User: The target is an LprI-like N-terminal domain-containing protein from Leminorella, possibly just one domain of it, and the binder is a helical minibinder.

Target sequence: MKFMLLPAAVLLCFSASIQAETQPEVDCNNAMTTPELNACAEKTFNEADKKLNQAYQALMKTLSQPDEDGLPYSKVKSNLREGQRAWVTFRQKDCDAVFALHSGGTIRSVMYWGCMTDRTSKRTEELTSYIYNE

Starting binder: GEESEEEKEKKAKIIKEIIKEIIELIKKGEFNKEAAKEIAFKLKDLPGARTFIQLLRLVRGSKDLEAAGQFLLFYIKAELNNIENQ

Computed backbone of the complex, before any changes:
């Protein structure tokens, strides 16, 4: 019996779903050509994005509780959801600037995916800290 | 001044050896900020002060040193391509 995964990640997963259809079959331990390196850089981002989506879903599940005095879970959840949507837009635009900064070189895609991965890994840690709280 | 094919080949050989070193550090779980600084120092005599700055950006503040190491490899391999294709 397959278990139904949480559908609440749809907004975050729309980026990952689109990119998952194009995952390369390249051996990234031996990648050397520019197309191979770009594909492997994207794959590394996709793995970081998957971890982010998992952290976000775990946090949203933890926040899916009735409100308590002094801890309004519903307000925390709704504001965090809106904040995550805004952060996804920020990530895109910030790393688009990195891509543009390198427009004259062959490294622009590697730098873009590096920017995307770095911001994503840091965000994952931020979201994880909500669960552990201090 | 034009760079000879022999000079390009010598630089490419040095970069290839550094790539192997980084791969081994990552496999052993020994890639860290200090290792990245040592690698950057080996690259400082190659063209492109940007390589050194890019190394520091890739590892600065990273909480995922394995991913940072992978992007260092992607960057250095891309620079190798620039040398060998020019």
């Amino acid at each position: 019996m397959k278990f139904m995964l949480l559908p609440a990640a749809v907004l975050l997963c729309f980026s990952a779903s689109i990119q998952a259809e194009t995952q390369p079959e390249v051996d990234c331990n031996n990648a050397m050509t520019t197309p191979e390196l770009n594909a492997c850089a994207e794959k590394t981002f996709n793995e970081a994005d998957k971890k982010l989506n998992q952290a976000y879903q775990a946090l949203m599940k933890t926040l899916s509780q009735p409100d308590e005095d002094g801890l309004p879970y519903s307000k925390v959840k709704s504001n965090l959801r809106e904040g995550q949507r805004a952060w996804v837009t920020f990530r895109q635009k910030d790393c688009d600037a990195v891509f543009a900064l390198h427009s004259g070189g062959t490294i622009r895609s590697v730098m873009y995916w590096g920017c995307m991965t770095d911001r994503t890994s840091k965000r994952t840690e931020e979201l994880t800290s909500y669960i552990y709280n201090e | 001044g034009e760079e000879s094919e022999e000079e390009k080949e010598k630089k490419a050989k040095i970069i290839k050896e550094i790539i192997k070193e980084i791969i081994e550090l990552i496999k052993k779980g020994e890639f860290n900020k200090e290792a990245a600084k040592e690698i950057a120092f080996k690259l400082k005599d190659l063209p492109g002060a940007r390589t050194f700055i890019q190394l520091l950006r890739l590892v600065r503040g990273s909480k995922d040193l394995e991913a940072a190491g992978q992007f260092l490899l992607f960057y250095i391999k891309a620079e190798l391509n620039n040398i060998e294709n020019q």

What is the site like?

Advisor: It is mostly helical. Target L37, A41, I107, V110, M111, W113 and G114 offer a largely nonpolar surface, with loops at A31 to T33 and at T106. The binder meets it mainly through its fourth helix, with help from the third. All structures and effects on binding here come from a prediction model, and none is measured.

User: The starting design is the current lead. Binder A67 grazes target T44 and T117, F71 rests on target A41, T44, W113, G114 and T117, and K77 hydrogen-bonds to the target's A31 backbone while lying along M32 and L37. Which way does predicted affinity move with A67G, F71L and K77L?

Advisor: Sharply downward, and the mutant has no reliable placement on the target. Glycine can destabilize a helix, and the leucines remove a ring and a hydrogen-bond donor, so any of the three could contribute.

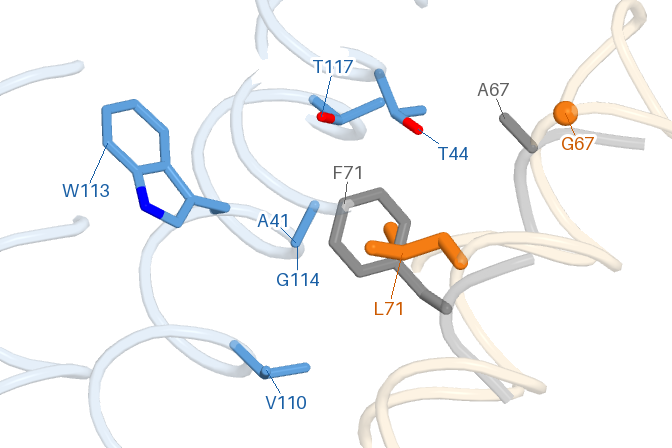
F71L and A67G near target A41, T44, W113 and G114, with old side chains gray, new ones orange and target residues blue. These views use one predicted model apiece and draw its polar contacts as dashes; the text follows the consensus of the predictions, so the two can differ.

User: Besides F71 in its broad patch, the fourth helix has A78, just reaching target L37 and I107, and L80, brushing target M32. Evaluate F71L, A78M and L80R together.

Advisor: Predicted affinity decreases, and the model again cannot settle on an arrangement. Losing the ring is a shared suspect, though the longer methionine or the added charge may also matter.

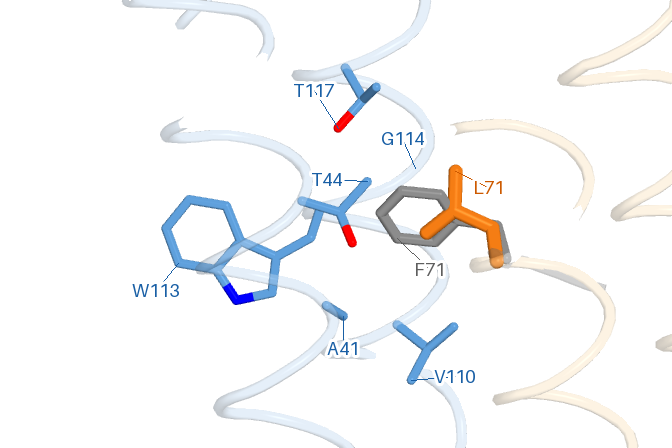
F71L beside target A41, T44, W113 and G114.

User: Would A78V alone, at that light contact with target L37 and I107, tighten or loosen the predicted grip?

Advisor: Tighten it, in the model, so this mutant becomes the current lead. Valine sits against target L37, T106 and I107. Its two extra carbons probably fill a small nonpolar gap that alanine leaves open.

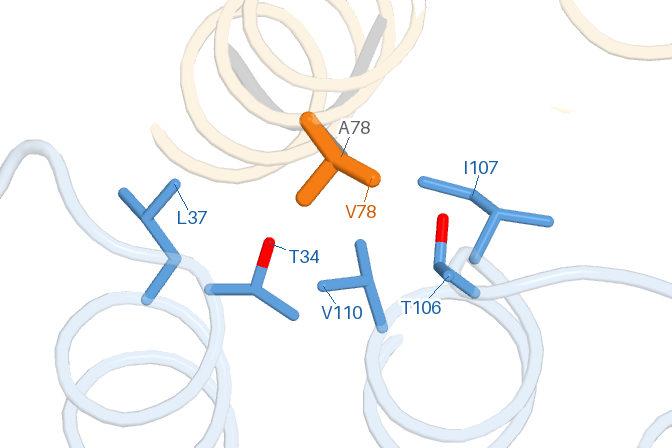
A78V among target L37, T106 and I107.

User: Binder F71 spans the target from A41 and T44 to W113, G114 and T117. How does F71A alter the modelled interaction?

Advisor: The predicted interaction is greatly diminished, with no dependable binding geometry left. Small target residues such as alanine and glycine leave room for a flat ring, and a methyl group presumably cannot fill that space.

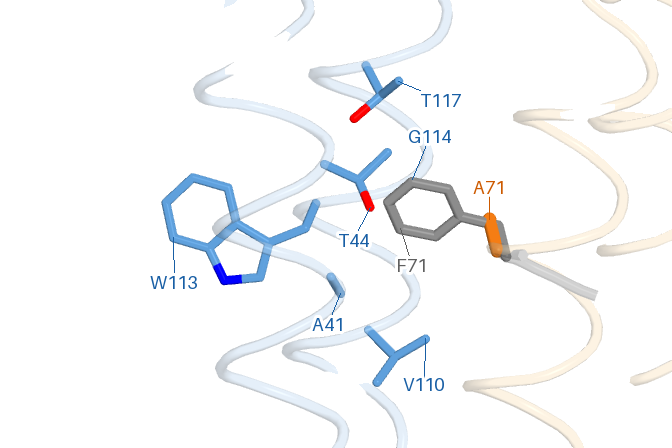
F71A facing target A41, T44, W113 and T117.

User: Binder I18 in the first helix has no lasting target contact, L58 in the third lies on target G114 and D118, and loop residue K63 leans on target E125. In what direction, if any, would I18L, L58M and K63A move predicted binding?

Advisor: Upward in the prediction, and all three join the current lead. L18 stays off the target, M58 meets target D118, A63 settles against target S121 and K122, and binder R50 now reaches target L101. Removing a lysine near target K122 may ease repulsion, but no single mutation can be credited.

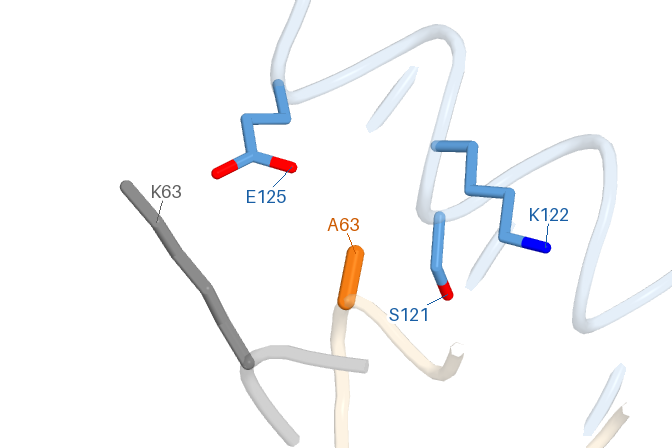
K63A near target S121, K122 and E125.

User: Binder A63 now touches target S121 and K122, K77 holds the target's A31 backbone, and N82 hydrogen-bonds to target T106. Should the combination of A63S, K77F and N82E be avoided?

Advisor: Yes, predicted binding drops steeply, and the mutant's position becomes uncertain. Phenylalanine and glutamate side chains normally cannot donate hydrogen bonds, so two polar links may be lost at once.

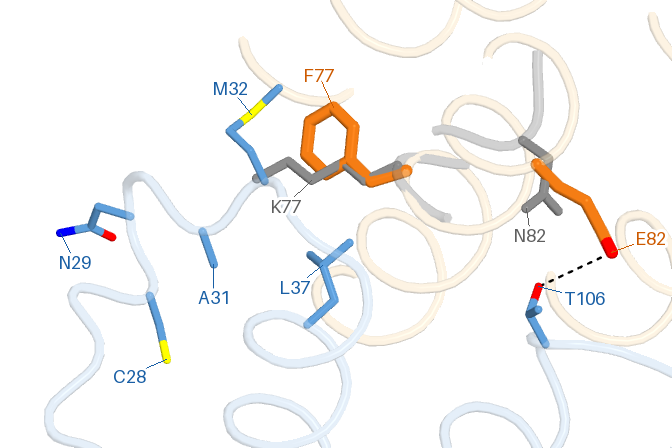
K77F and N82E with target A31, M32, L37 and T106.

User: Binder L55 rests on target M111, F71 occupies its usual patch, and F74 covers target C40, A41 and V110. Where does predicted affinity go with L55N, F71E and F74E?

Advisor: Far downward, with no trustworthy complex predicted. Three hydrophobic side chains turn polar, and burying two carboxylates against a largely nonpolar surface is probably costly.

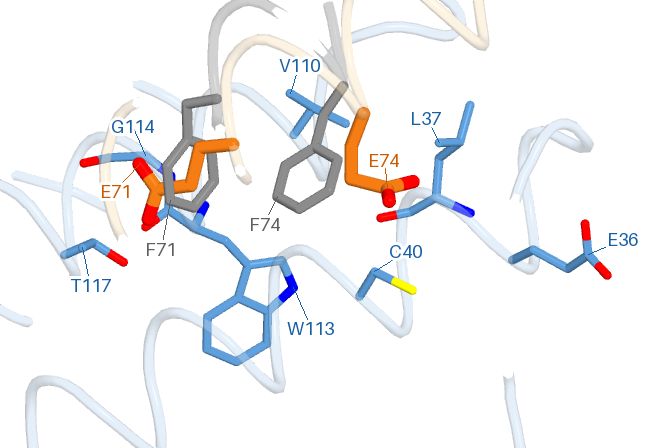
F71E and F74E, laid onto the earlier design's pose, near target L37, C40, V110 and W113.

User: Evaluate F71N, replacing the ring that lies over target A41, T44, W113, G114 and T117.

Advisor: Computed affinity decreases. Asparagine only skims target A41, T44, G114 and T117 and misses W113. Binder F74 loses target V110 and V78 loses target T106, though Y75 gains target M111. The ring therefore seems to help seat its neighbors too.

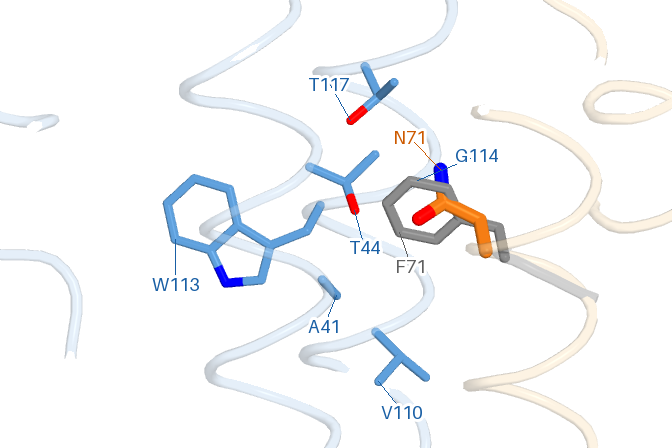
F71N opposite target A41, T44, G114 and T117.

User: Binder R50 touches target L101, A63 touches target S121 and K122, and K77 binds the target's A31 to L37 stretch. Would R50K, A63G and K77N tighten or loosen the predicted hold?

Advisor: Loosen it considerably, the model suggests. K50 and G63 keep no consistent contact, and N77 retains only target L37, probably being too short to reach the loop backbone. Binder T51 picks up target H102, but all three mutated positions lose contacts, so the blame cannot be divided.

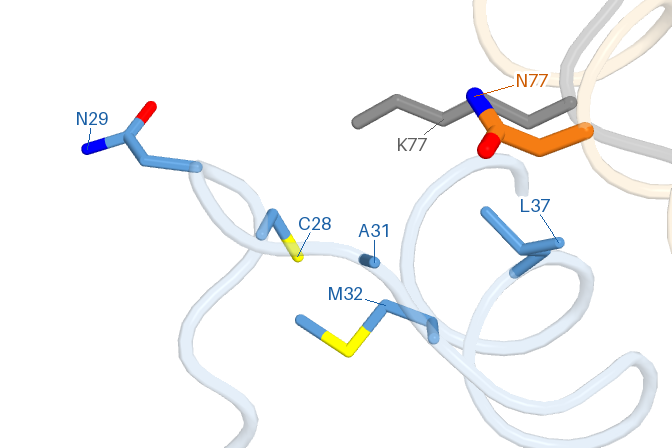
K77N beside target A31, M32 and L37.

User: The current lead has changed since F71A last came up, though F71 touches the same target residues. How does F71A alter the modelled interaction now?

Advisor: It is again greatly diminished in the prediction, without a convincing placement. The mutations gained at binder positions 18, 58 and 63 apparently cannot compensate for the ring.

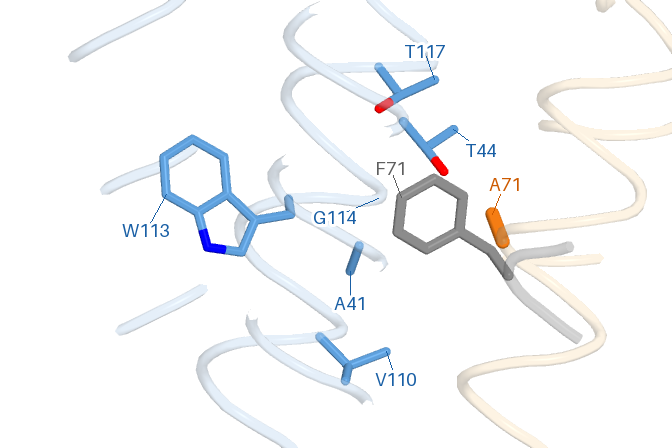
F71A near target W113, G114 and T117.

User: Binder S4 and G48 sit in loops and I53 in the third helix, none in regular contact with the target. Which way, if any, would S4T, G48D and I53K move predicted binding?

Advisor: Upward, by the model, and this mutant becomes the current lead. None of the new residues holds a target contact either, so the interface does not explain the gain. An indirect effect on the binder's fold is possible.

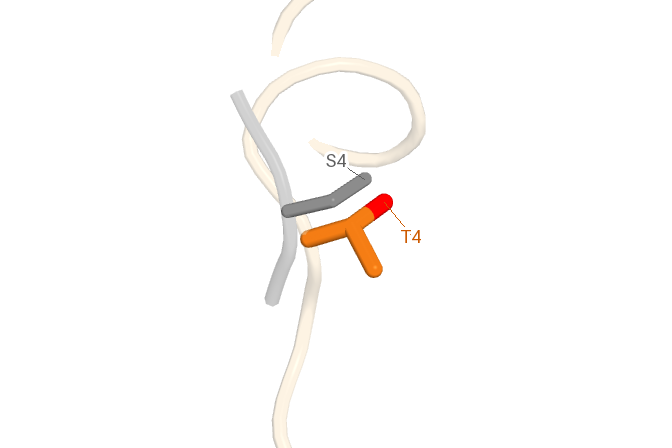
S4T, with no target residue close enough to be drawn.

User: Binder Q54, in the third helix, now hydrogen-bonds to target H102 and rests on target M111. Should Q54I be avoided?

Advisor: Not necessarily; here it is predicted to be about neutral, and the current lead stays. Isoleucine keeps target M111 but gives up the hydrogen bond. Binder T51 bonds to target H102 instead and V78 gains target T34, which may offset the loss.

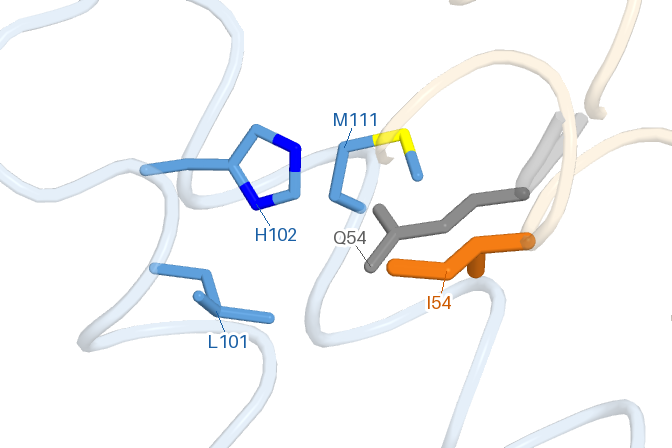
Q54I near target L101, H102 and M111.

User: Binder K77 still bonds to the target's A31 backbone and runs along target M32 and L37. Which direction does predicted affinity take with K77Q alone?

Advisor: Downward, in the model. Glutamine keeps target M32 and L37 but loses the hydrogen bond. Lysine's reach and charged tip therefore appear to matter beyond its packing.

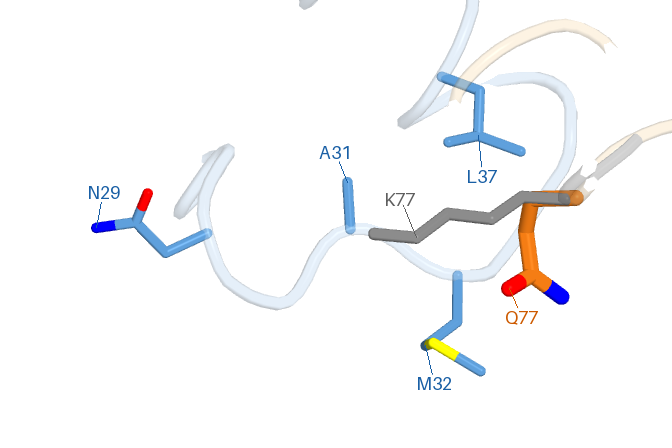
K77Q alongside target A31, M32 and L37.

User: Evaluate F74L, where the fourth helix covers target C40, A41 and V110.

Advisor: Predicted affinity decreases sharply. Leucine keeps target C40 and A41 and adds L37, but lets go of V110. Being hydrophobic seems insufficient here, since the ring probably bridges two target helices in a way leucine cannot.

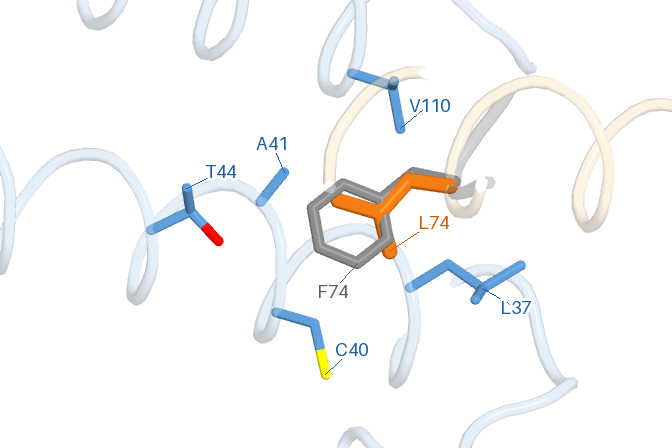
F74L among target L37, C40, A41 and V110.

User: Binder D64, in the loop before the fourth helix, only brushes target K51 and S121. Would D64S tighten or loosen the predicted grip?

Advisor: Loosen it, as computed. Serine has no persistent target contact, although binder T51 gains a hydrogen bond to target H102. Aspartate may supply a loose attraction to target K51 or steady its own loop.

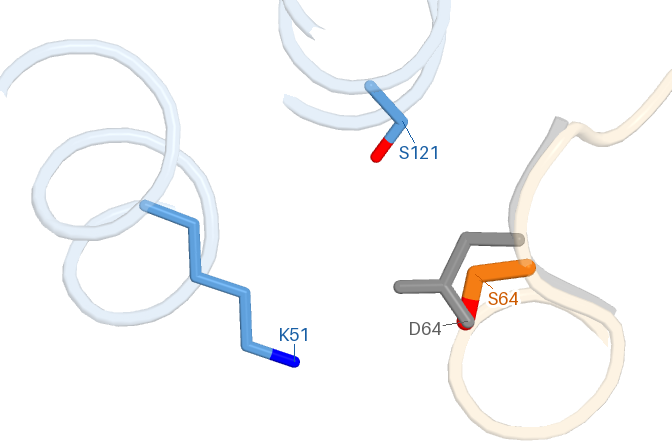
D64S near target K51 and S121.

User: Binder Y75, in the fourth helix, lies against target I107. How does Y75N alter the modelled interaction?

Advisor: The predicted interaction is strongly diminished. Asparagine still touches target I107, so the contact partners alone do not explain it. A small polar amide probably buries much less of this nonpolar surface than a ring does.

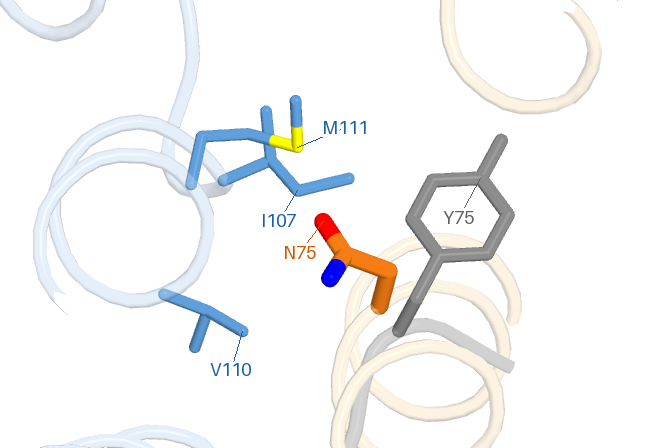
Y75N facing target I107, V110 and M111.

User: Binder T51, in the third helix, rests on target H102. In what direction, if any, would T51S move predicted binding?

Advisor: Upward, the model indicates, making this the current lead. Serine lies against target M111 instead, and binder Y75 gains that methionine while Q54 loses it. Dropping a methyl group may let the binder settle more comfortably around it.

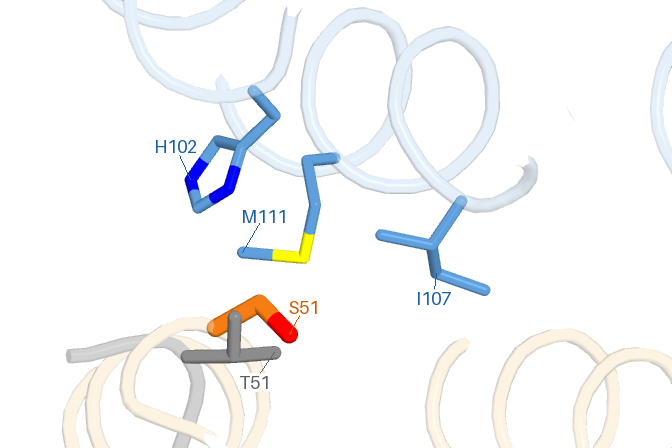
T51S near target H102, I107 and M111.

User: Binder K16 and A40, in the first two helices, have no stable target contacts, while Q54 bonds to target H102. Should the combination of K16R, A40L and Q54I be avoided?

Advisor: Yes, predicted binding falls a long way. R16 and L40 stay off the target, and I54 trades its hydrogen bond for target V98 and M111. Binder R50 touches target L101 and S51 bonds to target H102, but binder R57 comes close to target R119. That repulsion may contribute, as may the bulkier L40 disturbing the fold.

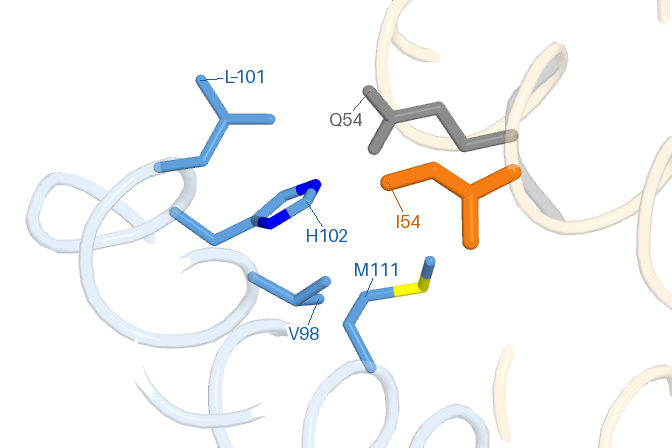
Q54I beside target V98, H102 and M111.

User: And Q54I alone in the current lead, replacing that same bond to target H102? Which way does predicted affinity move?

Advisor: Downward in this prediction, though less than with the triple mutant. Isoleucine takes target M111 while binder Y75 loses it, even as S51 bonds to target H102 and R50 touches target L101. Q54I is about neutral beside T51, so its cost here may come from undoing the packing that accompanies S51.

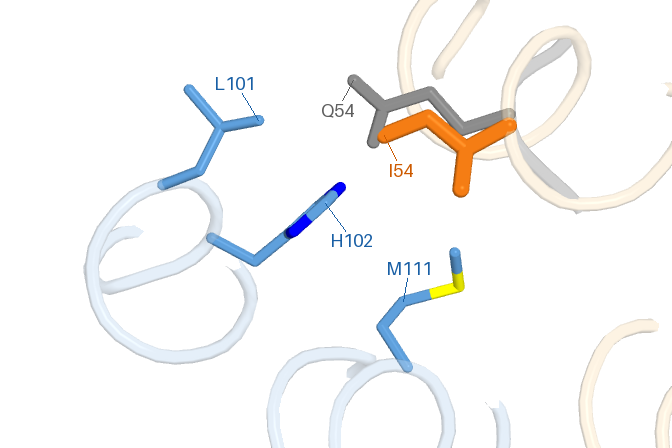
Q54I with target L101, H102 and M111.

User: Which design is best overall?

Advisor: The current lead, which carries S4T, I18L, G48D, T51S, I53K, L58M, K63A and A78V. It is predicted to bind far better than the start, with a confidently modelled interface.

Its sequence is: GEETEEEKEKKAKIIKELIKEIIELIKKGEFNKEAAKEIAFKLKDLPDARSFKQLLRMVRGSADLEAAGQFLLFYIKVELNNIENQ

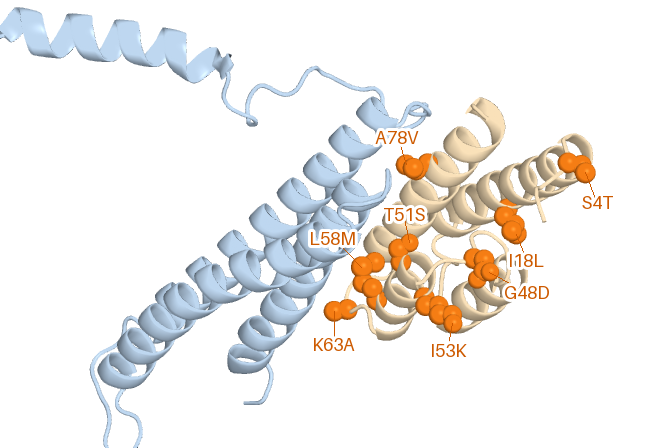
The final complex, target pale blue and binder pale orange, with side chains that differ from the start as orange spheres.

User: What does this target want from a binder?

Advisor: The predictions favor three aromatic rings on the binder's fourth helix: F71 over target A41, T44, W113, G114 and T117, F74 across target C40, A41 and V110, and Y75 on target I107 and M111. Beside them, a compact valine at binder position 78 suits the gap by target L37 and I107.

Around this core they favor well-placed polar groups, with binder K77 reaching the target's A31 backbone, Q54 bonding to target H102 and D64 near target K51. Binder N81 bonds to target M32 and T34, N82 to target T106, and R50 to the target's L101 backbone, though none is varied alone. A small serine at binder position 51 joins L55 against target M111, while M58 and A63, which arrive together, cover the target from G114 to K122.

They disfavor smaller or polar replacements for the rings, even leucine at position 74, along with shortening K77, replacing D64 with serine, and pairing I54 with S51.